# Side-chain requirements at a nanobody interface with the toxin YoeB

An aspartate, the middle of three in one surface loop, marks the site on the bacterial toxin YoeB examined here. Two nanobody loops converge on it, while a phenylalanine and a tryptophan of the target offer a hydrophobic patch to other binder residues.

The target sequence is: MSERKLAWTDEAWKDYIYWQSQDKKTLKRINKLIKETKSLPFEGIGKPEPLKENLSGFWSRRIDDTNRLVYAVDDDYLTIISCRYHYQL

The starting nanobody (VHH) sequence is: EVQLLESGGGEVQPGGSLRLSCAASGFTRPPKIMSWYRQAPGKQREWVSVIENGTTPEYAESVKGRFTISRDNAKNTLYLQMSSLRAEDTAVYYCAKRKPGFADGDGLYWGQGTLVTVKP

Structure prediction before any mutation:
């Protein structure tokens, strides 16, 4: 069982709904990133990188120049923390 | 409760080797993902490596080719084999495990750390 369940914070879900109404290309990019992250959470597209400081233990993948997919991975879940804007420390 | 205890740190000359261990206990199920982090004096704690059962481990660029993460599931122990050590590798090394769900703080269990000193 290499694939894990998907969970969303309220903020991440709000971001995701935003993209559904605003930019189909960005939504498709996010979907592709999430699909890959479920099976390969630490490598692959979007240059996955670990976050530092108060976000230590979270990871980031690049959506585009402005936006990042921020997520956490435990044994059972991929949790999407946010998918709009750049994370803040 | 989950407890992580690092050991194997010490002083070493540049180019030397050390093997770090992390004894893990208190899991309700066998852990799948475990990580190493390190913190050099005056610097932020940084990710070093992660291993997930059944997949290829990943490493920070600064340690690729020199460090090898592994684990012994029967002993519930995580390892970091360090080779070709450099002064910049001097740090307290921590093993870590993400807590289930969305927990307070950084969401990780941490060990107490083990000090690695690479003499200039």
């Amino acid at each position: 069982m290499s694939e894990r369940k998907l969970a969303w914070t309220d903020e991440a879900w709000k971001d995701y709904i935003y993209w559904q109404s605003q930019d189909k290309k960005t939504l498709k990019r996010i979907n592709k990133l999430i699909k890959e992250t479920k099976s390969l959470p630490f490598e692959g597209i979007g240059k996955p990188e670990p976050l530092k400081e108060n976000l230590s233990g979270f990871w980031s993948r690049r959506i585009d120049d402005t936006n990042r997919l921020v997520y956490a991975v435990d044994d059972d879940y991929l949790t999407i923390i946010s998918c709009r804007y750049h994370y803040q420390l | 409760e989950v407890q992580l205890l690092e050991s194997g740190g010490g002083e070493v000359q540049p180019g030397g080797s050390l093997r770090l261990s992390c004894a893990a206990s208190g899991f309700t199920r066998p852990p799948k993902i475990m990580s190493w982090y390190r913190q050099a004096p005056g610097k932020q704690r940084e990710w070093v490596s992660v291993i997930e059962n059944g997949t290829t481990p990943e490493y920070a660029e600064s340690v690729k080719g020199r460090f090898t993460i592994s684990r012994d599931n029967a002993k519930n122990t995580l390892y970091l084999q360090m080779s070709s050590l450099r002064a910049e590798d001097t740090a307290v090394y921590y093993c870590a495990k993400r807590k289930p769900g969305f927990a307070d703080g950084d969401g990780l269990y941490w060990g107490q750390g083990t000090l690695v000193t690479v003499k200039p």

All structures and outcomes are computed rather than measured. Residues are numbered sequentially along each chain, without an antibody numbering scheme. Every mutation is in the binder, and each variant is built on and compared with the reference, the best design up to that point.

## P31K

Binder P31, in CDR1, only grazes that central aspartate, target D75. The P31K variant is predicted to bind about as tightly as the reference and is not kept. The lysine also stays at the fringe of D75 and forms no salt bridge, which may explain why its complementary charge adds nothing.

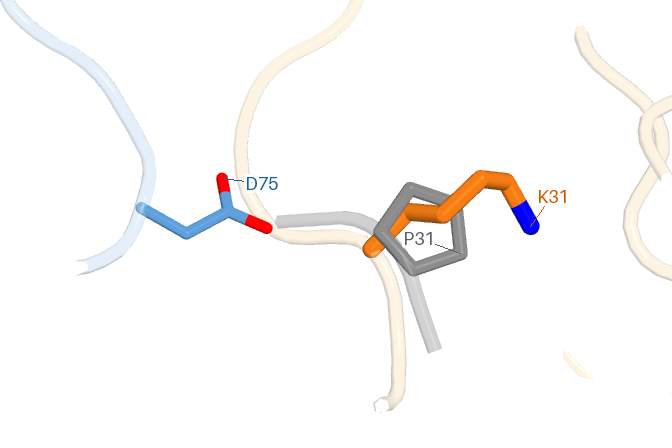
P31K beside target D75, with the old side chain in gray, the new one in orange and target residues in blue. Throughout, dashed lines are the polar contacts of just the one model drawn; a bond that most other predictions lack is treated as absent in the text.

## K32L

K32 in CDR1 lies against target D75 and makes a backbone hydrogen bond to it. If the binder takes on K32L, its engagement is expected to be severely impaired. No reliable pose emerges. Leucine could keep the backbone bond, so the likelier cost is the loss of a positive side chain beside an acidic loop.

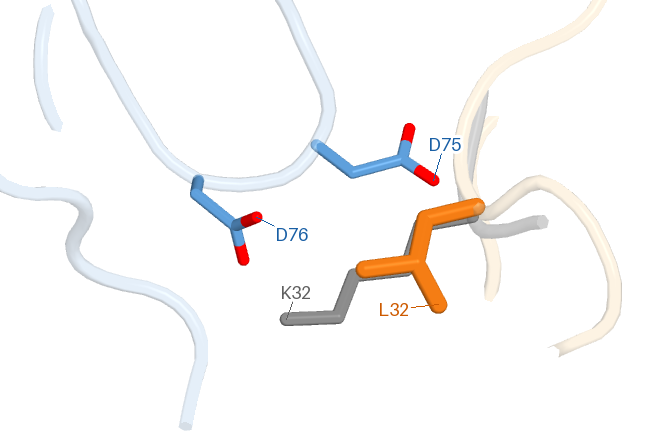
K32L laid onto the reference pose, with target D75 and D76.

## E52V

E52 in CDR2 forms a salt bridge with target R4. In the predictions, the E52V form performs far worse than the reference. Its placement is uncertain, but valine cannot pair with arginine, and that missing interaction is the probable cause.

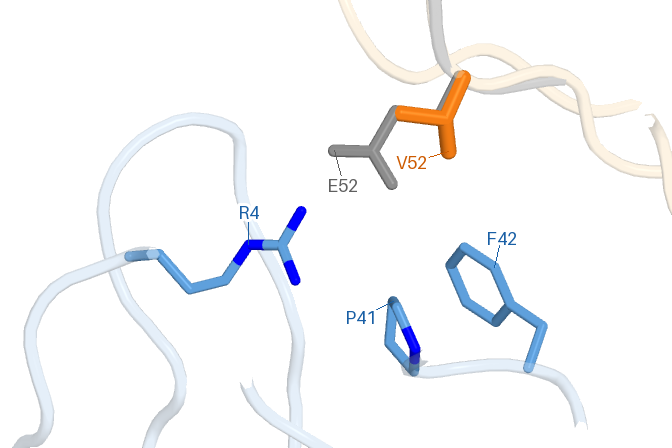
E52V laid onto the reference pose, with target R4, P41 and F42.

## K99R

K99 in CDR3 makes only marginal contact with target D74. Between K99R and the reference, predicted binding strongly favors the reference. The variant has no dependable pose, and the contacts do not explain why so conservative a change costs so much.

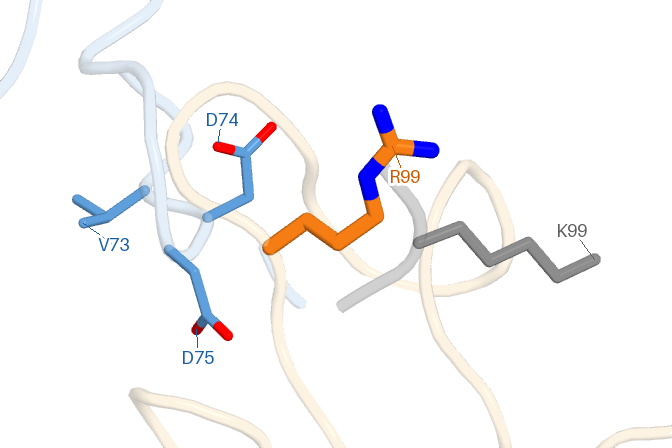
K99R superimposed on the reference pose, near target V73, D74 and D75.

## I33R/E52D/R98T

Binder I33 rests on target F42 and makes a backbone hydrogen bond to D75, while binder E52 pairs with target R4. R98 in CDR3 hydrogen-bonds to the backbone of target G57 and lies across G57, F58 and A72 to D74. Carrying I33R/E52D/R98T, the binder is predicted to bind much less readily and cannot be placed reliably. A charge beside an aromatic ring, a shorter acid and the loss of arginine's reach could each contribute.

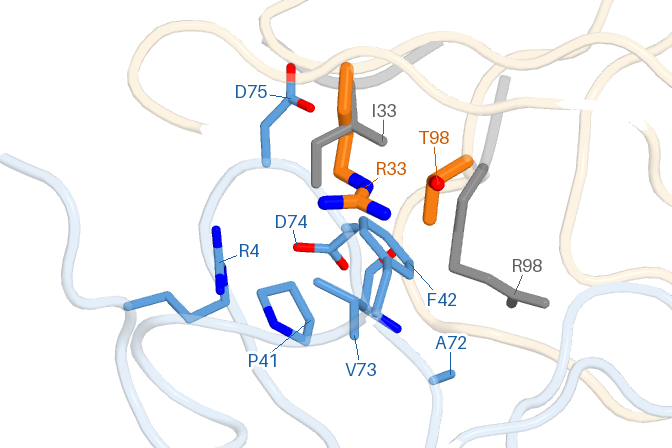
I33R and R98T laid onto the reference pose, with target residues including R4, F42 and A72 to D75.

## P30L

P30 in CDR1 scarcely reaches target D75. By the calculations, P30L appears to compromise binding severely, leaving no trustworthy pose. Direct contacts offer no explanation, although proline's rigidity may help to position its neighbors in the loop. The starting design remains the reference.

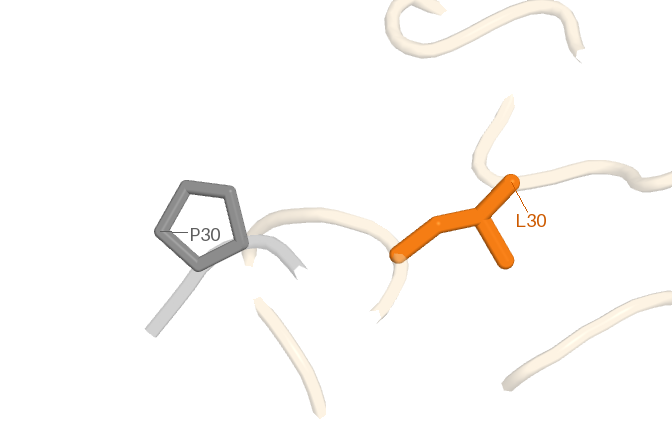
P30L laid onto the reference pose, with no target residue close enough to draw.

## L108F

L108 in CDR3 sits against target G57. The L108F variant is predicted to bind far more tightly and becomes the reference. Phenylalanine covers the same glycine, whose lack of a side chain plausibly lets a flat ring lie close to the backbone. Elsewhere, binder I33 gains contact with target D74 and binder F102 with target T9 and T79, while binder R98 loses its packing against target V73.

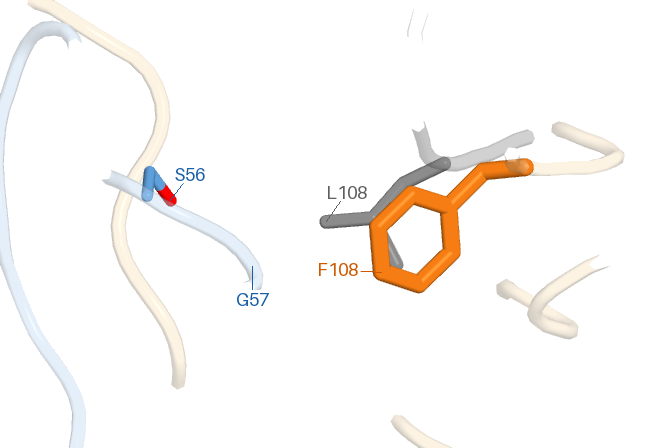
L108F with target S56 and G57.

## F102S

F102 in CDR3 now leans on T9 and T79, both in target strands. With F102S, engagement is expected to be enhanced, and the mutation is carried forward. Serine only brushes target A72, D74 and T79, so added packing cannot explain the gain. A small polar residue may simply fit more comfortably than a ring beside threonines and an aspartate.

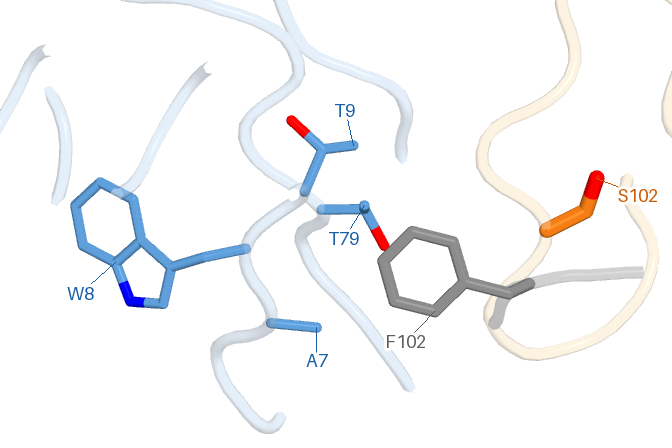
F102S with target A7, W8, T9 and T79.

## R29K/V50K/F108P

R29 in CDR1 forms a salt bridge with target D76, V50 in CDR2 contacts target F42 and W59, and binder F108 covers target G57. The R29K/V50K/F108P form is computed to perform far worse than the reference and has no credible pose. Lysine at 50 brings charge into the aromatic patch and proline at 108 removes a favorable ring, but the three effects cannot be separated.

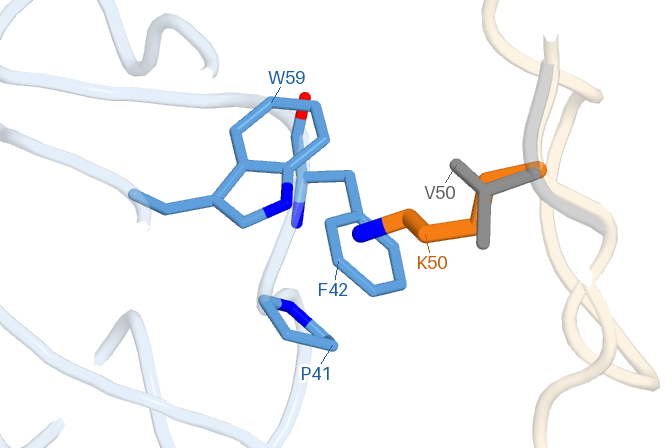
V50K superimposed on the reference pose, with target P41, F42 and W59.

## G105P

G105 in CDR3 skims target S56, G57 and F58. G105P against the reference is a tie in predicted binding, so the reference stands. Proline adds hydrophobic contact with target L55 and F58, apparently too little to matter alone.

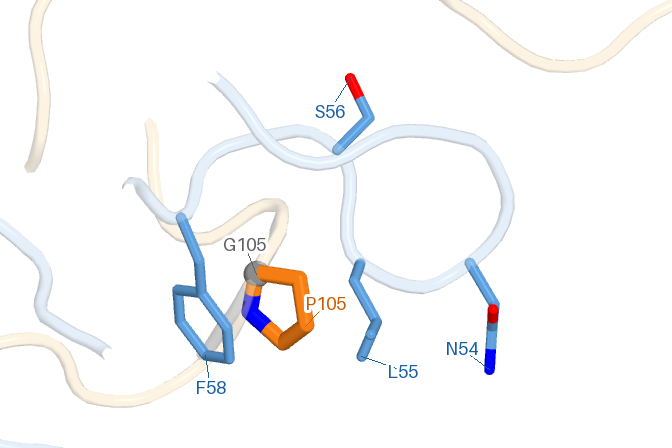
G105P with target N54, L55, S56 and F58.

## T55K

T55 in CDR2 lies at the margin of target L40 and E43. With T55K, the binder is modelled to bind much as before, and the reference is unchanged. Lysine rests on target L40 and hydrogen-bonds to the backbone of S39. Binder R29 meanwhile loses its salt bridge to target D76, which may offset the gain.

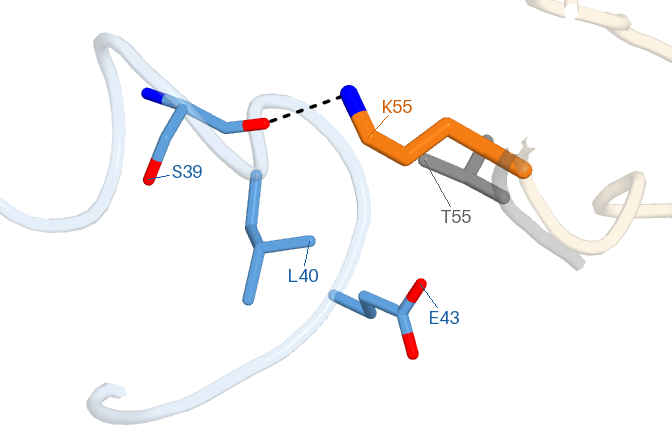
T55K with target S39, L40 and E43.

## V50M/T55H/K97Y

Binder V50 meets target F42 and W59, binder T55 grazes target L40 and E43, and K97 in CDR3 forms a salt bridge with target D75. In the models, V50M/T55H/K97Y appears to compromise binding and is set aside. Methionine keeps F42 but loses W59, and histidine hardly engages the target. Tyrosine lies against D75 and hydrogen-bonds to it, and binder P100 gains contact with target D76. The lost charge pair and the reduced aromatic contact are both plausible causes.

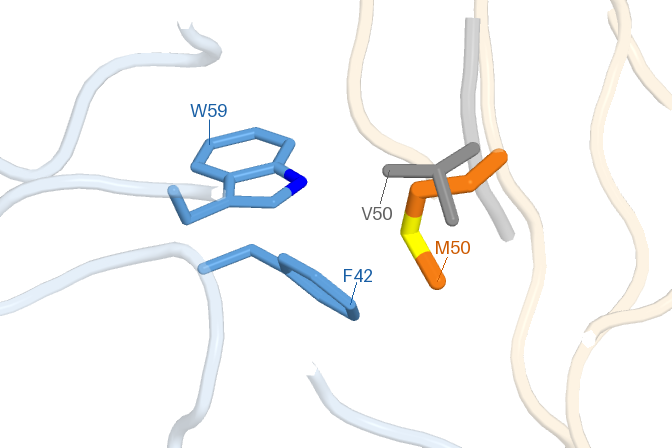
V50M with target F42 and W59.

## E58H

E58 in CDR2 touches target F42 but sits near the like charge of target E43. The E58H variant is predicted to bind about as tightly as the reference, which stays in place. Histidine contacts both residues and should ease the repulsion, evidently without a clear benefit by itself.

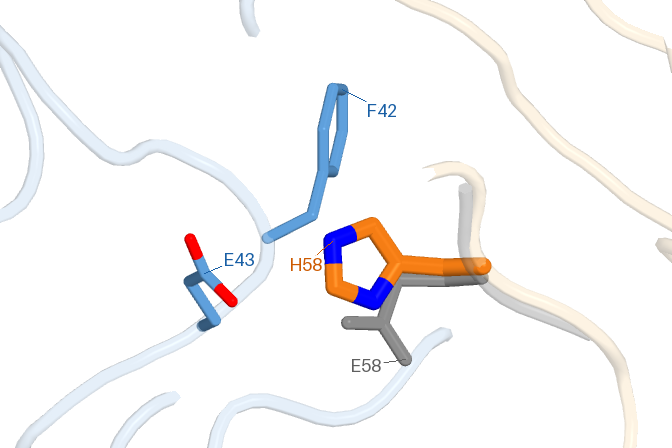
E58H with target F42 and E43.

## T56V/R98L/D106A

T56 in CDR2 and D106 in CDR3 lightly touch target E43 and S56, respectively. Binder R98 bonds to the backbone of target G57 and rests on A72 and D74. Should the binder take on T56V/R98L/D106A, its engagement is expected to be greatly impaired. Valine remains peripheral, alanine has no steady contact, and leucine only brushes target G57 and V73. Hydrogen bonds from binder Q44 to target N54 and from binder G101 to target D74 also disappear. Losing the arginine is the likeliest cause, though it is not isolated here.

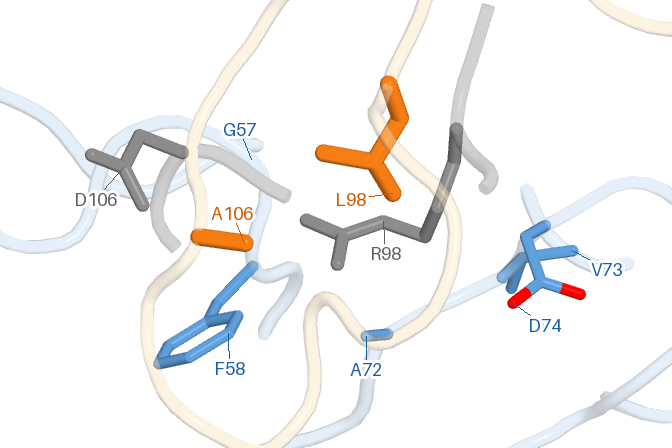
R98L and D106A with target G57, F58 and A72 to D74.

## T55K/E58H/G105P

In the reference, T55 grazes target L40 and E43, binder E58 meets target F42 close to E43, and binder G105 skims target S56 to F58. The T55K/E58H/G105P form is predicted to perform better and becomes the reference. Lysine bonds to the backbone of target S39 despite the nearby positive charge of R4. Histidine contacts target F42 and E43, and proline nestles against target L55, F58 and L89. Binder framework residue Y37 also reaches target G57. Each mutation ties when made alone, so small benefits probably accumulate.

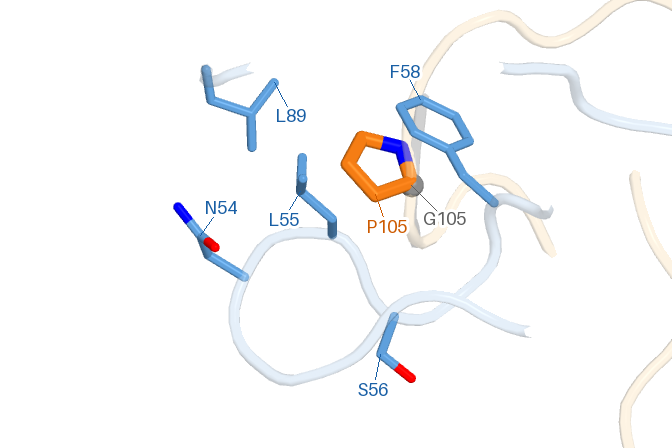
G105P within the triple variant, with target N54, L55, S56, F58 and L89.

## D106E

Binder D106 has only a glancing contact with target S56. In predicted binding, D106E and the reference come out level, so aspartate is retained. Glutamate is just as peripheral, suggesting that its extra length finds no partner.

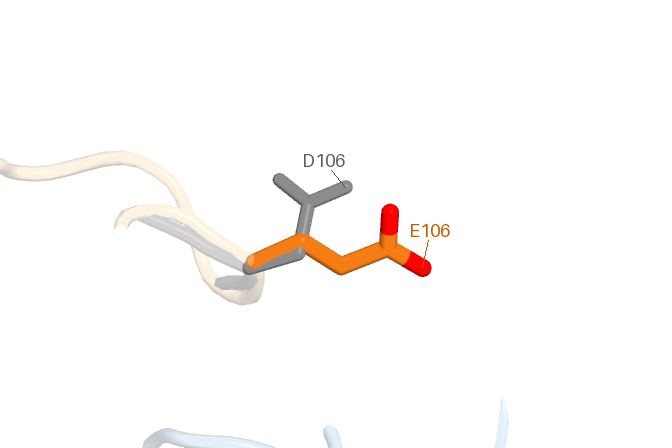
D106E, with no target residue close enough to draw.

## R98V/A103W/P105L

All three positions lie in CDR3. R98 engages target G57, A72 and D74; A103 borders target T9, F58, T79 and I81; and P105 rests on target L55, F58 and L89. Bearing R98V/A103W/P105L, the binder is predicted to bind much less readily. Tryptophan spreads over target T9, T79 and I81, but valine keeps only D74 and leucine only F58. Binder I33, Y37 and Q44 lose contacts too. These losses probably outweigh the new packing, although the bulky tryptophan could itself be disruptive.

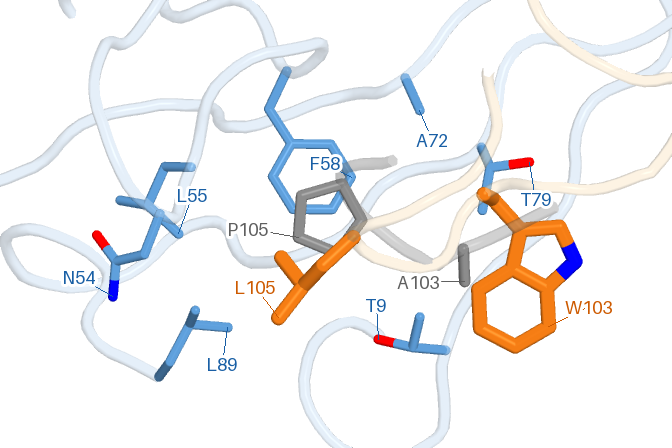
P105L and A103W with target residues including T9, L55, F58, T79 and L89.

## L108F/F102S/T55K/E58H/G105P

The best design overall carries these five mutations and is predicted, with a confidently modelled interface, to bind far better than the start.

Its sequence is: EVQLLESGGGEVQPGGSLRLSCAASGFTRPPKIMSWYRQAPGKQREWVSVIENGKTPHYAESVKGRFTISRDNAKNTLYLQMSSLRAEDTAVYYCAKRKPGSADPDGFYWGQGTLVTVKP

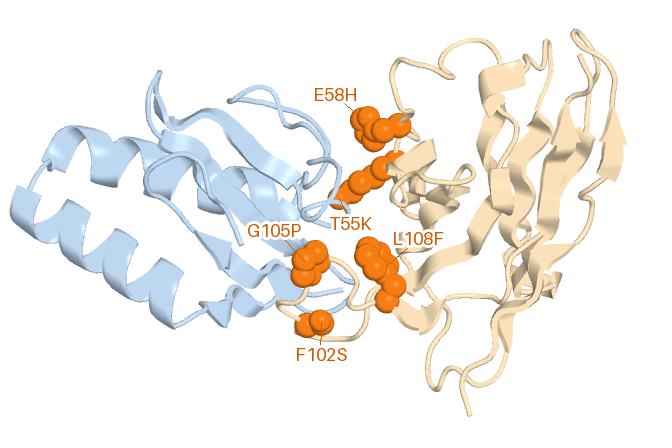
The final complex, with the target in pale blue, the binder in pale orange and side chains that differ from the start as orange spheres.

The predictions favor a binder that meets the target's acidic D74 to D76 loop with positive side chains, here R29, K32, K97 and R98, and answers target R4 with glutamate at 52. Single mutations support K32 and E52 directly. Every variant lacking R98 fares far worse, though always with other mutations present.

The target patch around F42 and W59 appears to suit the binder's hydrophobic I33, W47 and V50, and target G57 favors phenylalanine over leucine at binder position 108, the clearest single gain. Serine is preferred to phenylalanine at 102, while binder K55, H58 and P105 help in combination.

The predictions argue against hydrophobic replacements at binder positions 32 and 52 and, less directly, against shortening 98 or placing charge at 33 or 50. Light contact does not guarantee freedom to mutate: P31K and D106E are tolerated, whereas P30L and K99R both sharply weaken predicted binding.